# Side-chain changes in a minibinder against human ubiquitin-like protein 5

The target is human ubiquitin-like protein 5: MIEVVCNDRLGKKVRVKCNTDDTIGDLKKLIAAQTGTRWNKIVLKKWYTIFKDHVSLGDYEIHDGMNLELYYQ

The starting binder has 88 residues: GLEPVAQVFTLDGESWAEIGVKDTDTNEHEPAALLYIDADGNLVVDNPAKVKLIEILPDGTIIVELEETGAEFRITKVNNEVSVEQIR

The site lies across the target's strands and adjoining loops. It includes aromatic side chains (Trp47, Tyr48, Tyr71), basic ones (Arg9, Lys45, Lys46), aliphatic ones (Leu10, Val43) and the acidic Glu69. All structures and outcomes here are computed, so experiments could tell a different story.

Each variant is built on the best design so far, called the reference, and compared with it. The first reference is the starting binder, which has no reliable placement on the target.

## Variant 1: L11Y, D12K, E18N, L34Y

This set is predicted to bind more weakly. Two binder leucines become tyrosines and two acidic side chains disappear. Neither design docks convincingly, so contacts cannot explain the decline, and the start remains the reference.

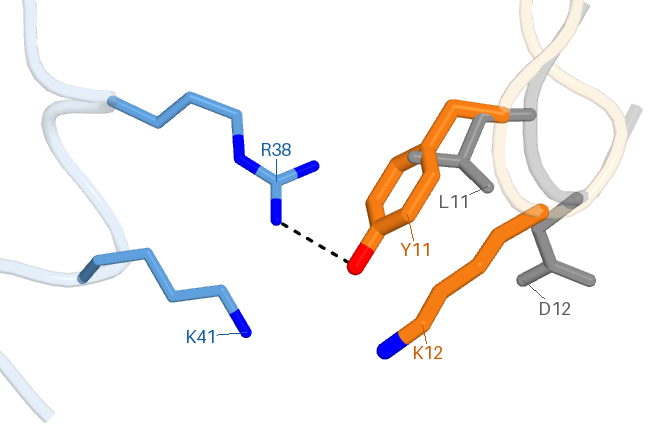
L11Y and D12K, with the old binder overlaid on the new pose, old side chains in gray, new ones in orange, and target Arg38 and Lys41 in blue. Each close-up shows one of several predicted models, with close polar atoms joined by dashes; a bond that most other predictions lack is treated as absent in the text.

## Variant 2: Q7V, D12Y, P31T

These changes come out behind in the prediction and are dropped. Valine and threonine generally suit strands, where binder positions 7 and 31 sit, but together with the loop tyrosine they yield no dependable pose.

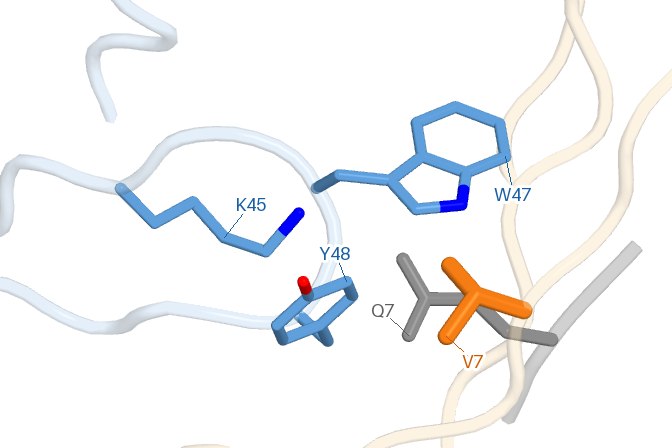
Q7V with target Lys45, Trp47 and Tyr48.

## Variant 3: E3K, V5A, H29W

The combination is computed to be unfavorable and is not kept. It reverses a charge and trims a valine in the binder's first strand, and enlarges a ring in the third. Placement stays too uncertain to suggest a cause.

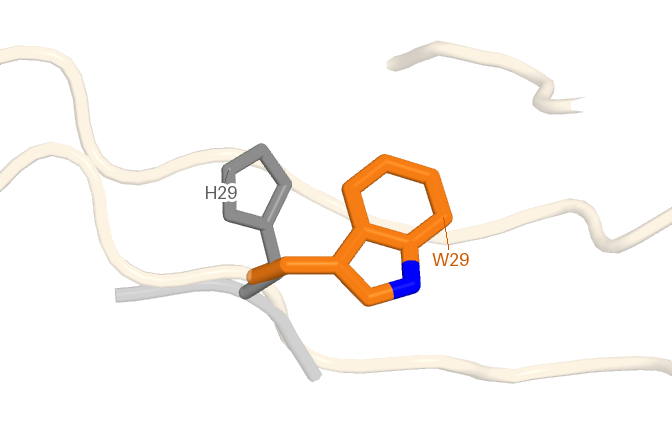
H29W with the old binder overlaid on the new pose and no target residue near enough to draw.

## Variant 4: D12T, E18W, N47R

The result is expected to be a weaker binder, so the reference stands. Removing two carboxylates and adding arginine makes the binder less negative, perhaps a poor match for a site rich in basic residues, though there are no trustworthy contacts to check.

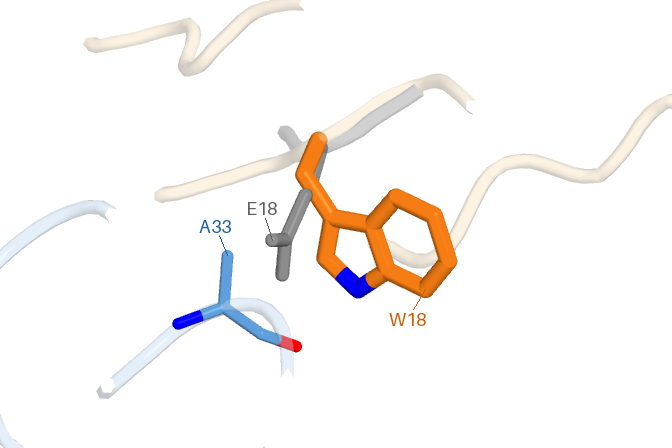
Overlay of E18W with target Ala33.

## Variant 5: E3K, T24L, P31N

This variant is predicted to bind far more tightly and becomes the reference. The binder now adopts a defined pose, with Asn31 in its third strand resting against target Trp47 and Glu69. Binder Lys3 and Leu24 make no lasting contact.

Proline lacks a backbone NH and often disrupts strands, so its removal may help organize the binding face. However, variant 2 also removed it and fell behind, and none of these three changes can be credited alone.

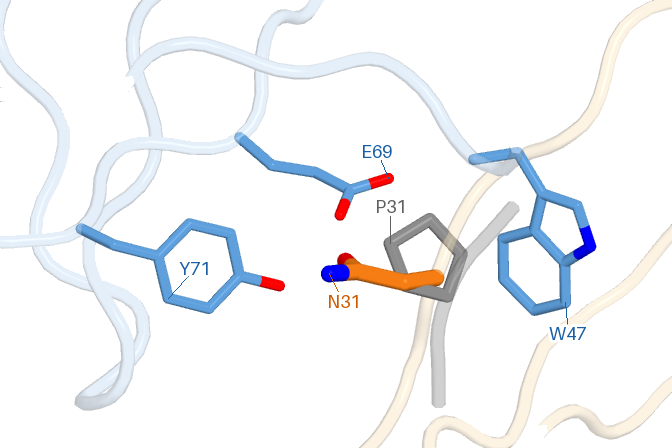
P31N with target Trp47, Glu69 and Tyr71.

## Variant 6: H29P, A39K, D46E, V51A

Predicted binding is essentially unchanged, and the reference stays. Binder Pro29 keeps the histidine's backbone hydrogen bond to target Lys46 and its contact with Trp47. Binder Glu46 retains the salt bridge to target Arg9 but loses the packing, while positions 39 and 51 remain off the interface.

Elsewhere, binder Glu18 gains a hydrogen bond to target Tyr71 and binder Glu28 pairs with target Lys46, but binder Asn31 leaves target Glu69. These shifts may cancel out.

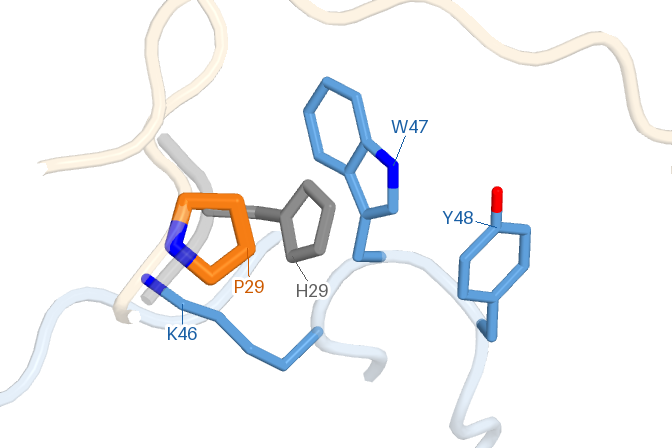
H29P with target Lys46, Trp47 and Tyr48.

## Variant 7: F9Y, L11M, E18L, Y36D

Together these come out far behind in the prediction and are discarded. In the reference, binder Phe9 lies against target Lys45 and Tyr71, and binder Leu11 against target Val43 and Tyr71. Binder Glu18 forms a salt bridge with target Lys45, and binder Tyr36 leans on target Arg9.

The variant has no reliable pose. Losing the salt bridge and the ring beside Arg9 could explain that, although the milder swaps may contribute too.

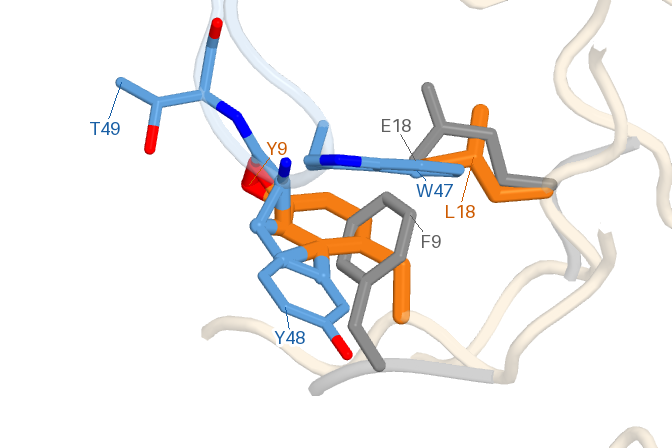
Overlay of F9Y and E18L with target Trp47, Tyr48 and Thr49.

## Variant 8: W16Y, N31D, D46E

The prediction puts this variant about level with the reference, which is retained. Binder Trp16 lay against target Arg9 and Tyr71; tyrosine keeps the Tyr71 contact and hydrogen-bonds to Arg9. Binder Asp31 hydrogen-bonds to target Trp47 but brings negative charge near Glu69. Binder Glu46 touches target Arg9 and Leu10 without the former salt bridge.

Binder Glu14 now pairs with target Arg9, and binder Asp12 meets target Gln73. Lost polar links to target Lys46 and His63 may offset those gains.

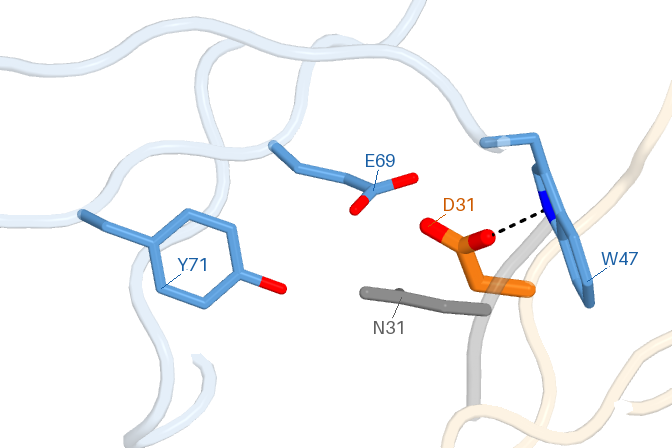
N31D with target Trp47, Glu69 and Tyr71.

## Variant 9: V5L, N31D, D46E

A much weaker binder is expected from this set, and it is dropped. Binder Val5 sat against target Trp47, and the variant no longer docks clearly. Since variant 8 tolerated the other two changes, the longer leucine may crowd that ring. Variant 8 also carried W16Y, though, so V5L is not isolated.

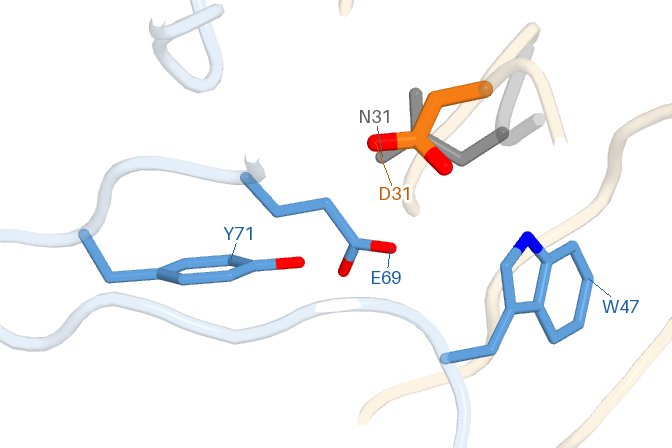
N31D shown beside target Trp47, Glu69 and Tyr71.

## Variant 10: W16Y, N31D, D46E, V51A

This combination comes out ahead in the prediction, and all four changes carry forward. Binder Tyr16 preserves the tryptophan's packing against target Arg9 and Tyr71 and adds a hydrogen bond to Arg9. Binder Asp31 and Glu46 behave as in variant 8. Binder Asp12 and Asn47 reach target Gln73 and Gly11, respectively, while binder Glu30 loses its salt bridge to target Lys46.

Only V51A separates this from variant 8, yet that fifth-strand position has no persistent target contact. Its effect is presumably indirect and may depend on context, since variant 6 included it without a gain.

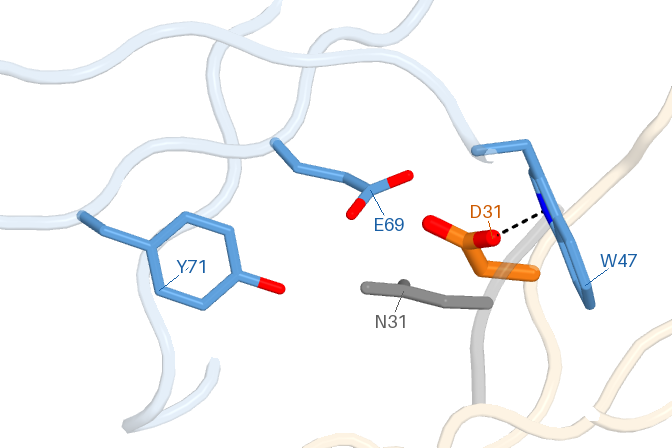
N31D alongside target Trp47, Glu69 and Tyr71.

## Variant 11: V5Y, Y36E, E46F

These changes are computed to be strongly unfavorable and are set aside. Binder Val5 touched target Trp47, binder Tyr36 and Glu46 both touched target Arg9, and now the pose is uncertain. The new rings may be too bulky, and a glutamate at 36 offers charge but no flat surface for the arginine.

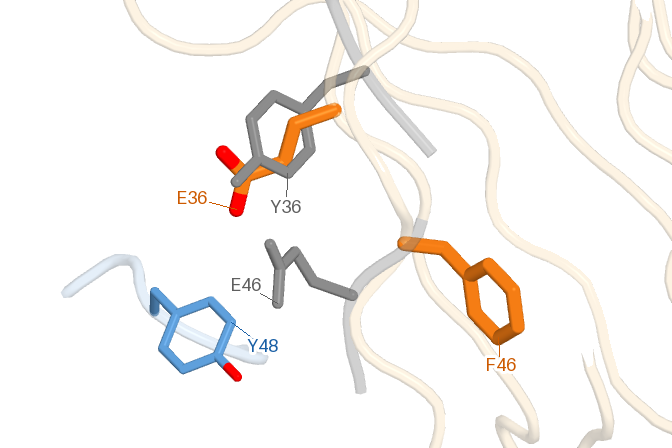
Overlay of Y36E and E46F with target Tyr48.

## Variant 12: L11A, A39K, N47D

With these changes the design is predicted to bind far more weakly, so the reference holds. No clear pose survives. Alanine probably cannot cover target Val43 and Tyr71 as binder Leu11 did. The new charge at binder position 47, previously against target Gly11, could also matter, whereas position 39 had no stable contact.

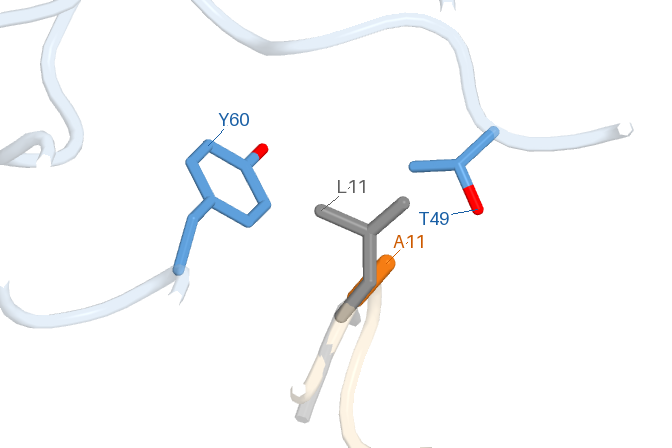
Overlay of L11A with target Thr49 and Tyr60.

## Variant 13: A6L, E18F, L34F

This trio falls far behind in the prediction and is not kept. Binder Ala6 only grazed target Trp47, binder Glu18 paired with target Lys45, and binder Leu34 fitted against target Arg9 and Tyr71. Extra hydrophobic bulk and the missing salt bridge may be why docking becomes unreliable.

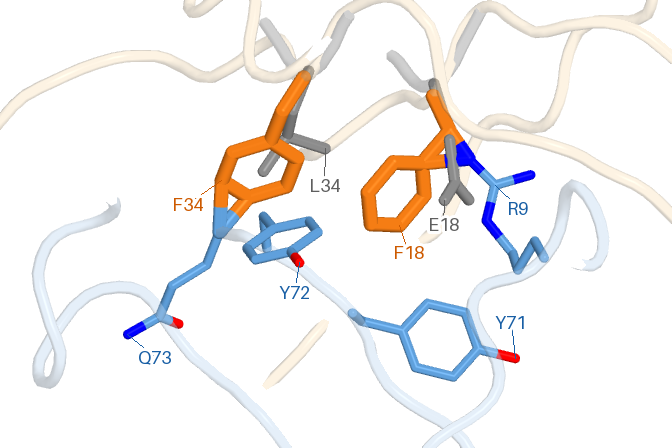
Overlay of E18F and L34F with target Arg9, Tyr71, Tyr72 and Gln73.

## Variant 14: K3E, G41N, P48K

The variant is expected to be a stronger binder and takes over as the reference. Binder Lys48, in a loop, brushes target Asn7 and Asp8, where proline made no steady contact. Binder positions 3 and 41 stay off the interface, and the return to Glu3 shows that Lys3 is dispensable here.

Binder Glu30 regains its salt bridge to target Lys46, and binder Asp31 trades its hydrogen bond with target Trp47 for packing. The restored bridge or attraction to target Asp8 may help, but no change is tested alone.

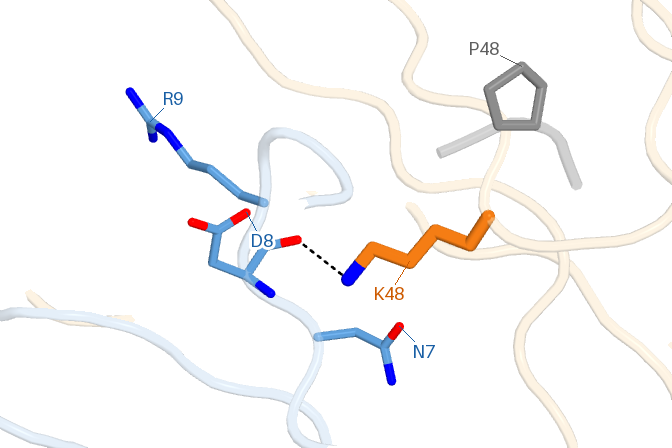
Overlay of P48K with target Asn7, Asp8 and Arg9.

## Variant 15: L11F, E46D, K48E

Binding is predicted to be much weaker, and the set is dropped. The binder loses its defined placement. Phenylalanine may fit poorly where leucine met target Val43 and Tyr71, and aspartate may fall short of target Leu10 and Gly11, which binder Glu46 touches in the reference. Binder Glu48 could also repel target Asp8.

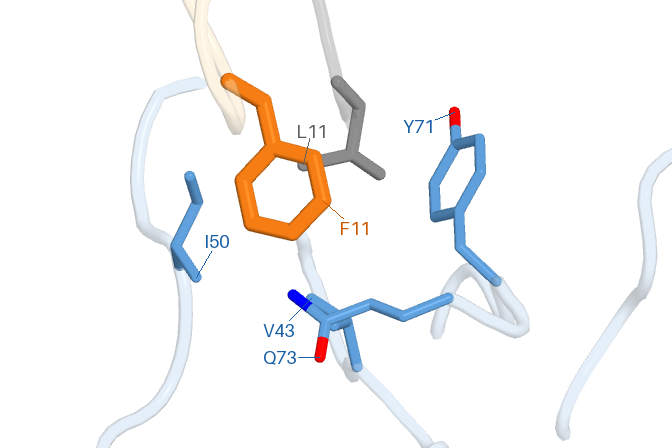
L11F with target Val43, Ile50, Tyr71 and Gln73.

## Variant 16: A6W, Y16D, E30Y

The computed effect is highly unfavorable, leaving the reference in place. The binder gives up Tyr16, which engaged target Arg9 and Tyr71, and Glu30, which paired with target Lys46. It also gains a large ring where Ala6 skimmed target Trp47. Any of these could account for the now uncertain pose.

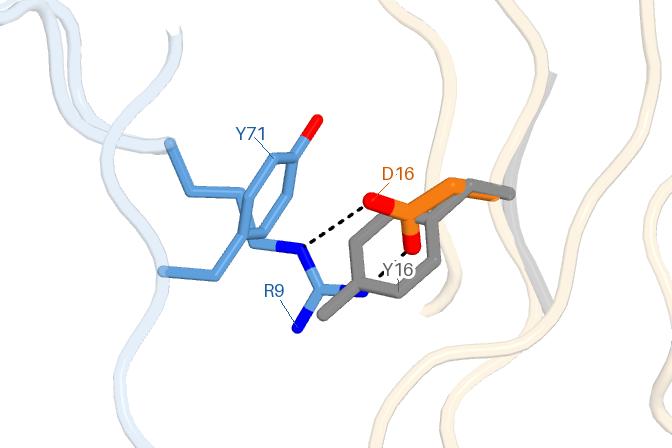
Y16D with target Arg9 and Tyr71.

## Variant 17: F9W, D12N, I19W, H29Y

This set comes out far behind in the prediction and is discarded. Three binder side chains grow: Phe9 lay against target Lys45 and Tyr71, Ile19 lightly touched target Trp47, and His29 met target Trp47 and Tyr48. Crowding is a plausible reason why no dependable pose remains, though neutralizing binder Asp12 beside target Gln73 may contribute.

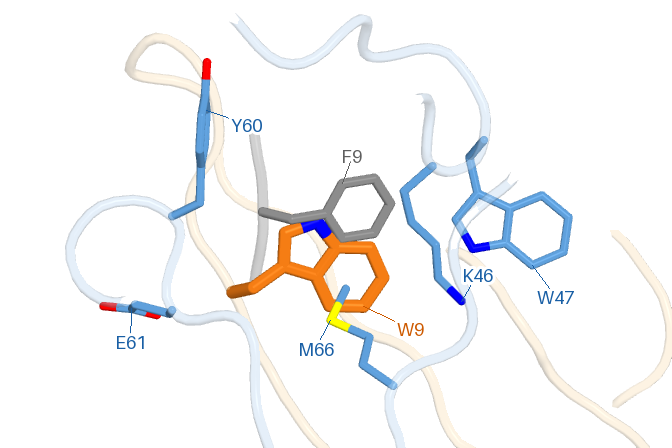
Overlay of F9W with target Lys46, Trp47, Tyr60, Glu61 and Met66.

## The final design and what the target wants

The best design is variant 14, which carries W16Y, T24L, P31D, G41N, D46E, P48K and V51A and is predicted to bind far more tightly than the start: GLEPVAQVFTLDGESYAEIGVKDLDTNEHEDAALLYIDADNNLVVENKAKAKLIEILPDGTIIVELEETGAEFRITKVNNEVSVEQIR

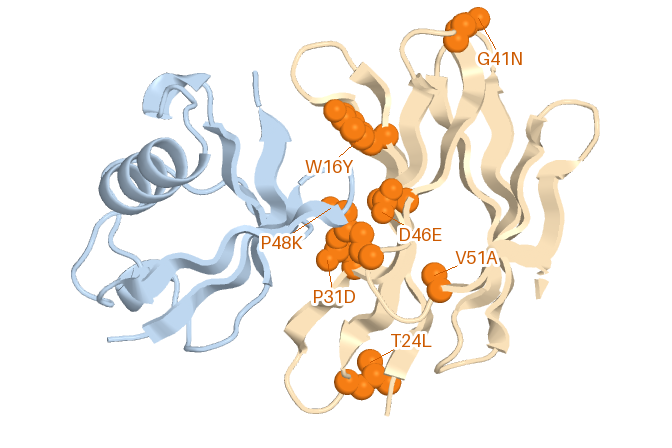
The final complex, with the target in pale blue, the binder in pale orange and side chains that differ from the start as orange spheres.

The predictions favor a binder whose strands cover the target's aromatics with moderately sized side chains. Binder Val5, Gln7, His29 and Asp31 surround target Trp47, with Gln7 hydrogen-bonding to its backbone. Binder Phe9, Leu11, Tyr16 and Leu34 gather around target Tyr71, while binder Tyr16, Leu34 and Tyr36 engage target Arg9.

Around that core, the favored design uses acidic side chains. Binder Glu14, Glu18 and Glu30 pair with target Arg9, Lys45 and Lys46, respectively. Binder Glu28 hydrogen-bonds to target His63, and binder Glu46 lies along target Leu10 and Gly11. Some negative charge near target Glu69 is tolerated.

The predictions disfavor sets that enlarge binder positions 5, 6 or 9, replace Leu11, remove the Glu18 carboxylate, or swap the rings at 16 or 36 for acids. Because these changes came in groups, they support the overall pattern more firmly than a rule for any one residue.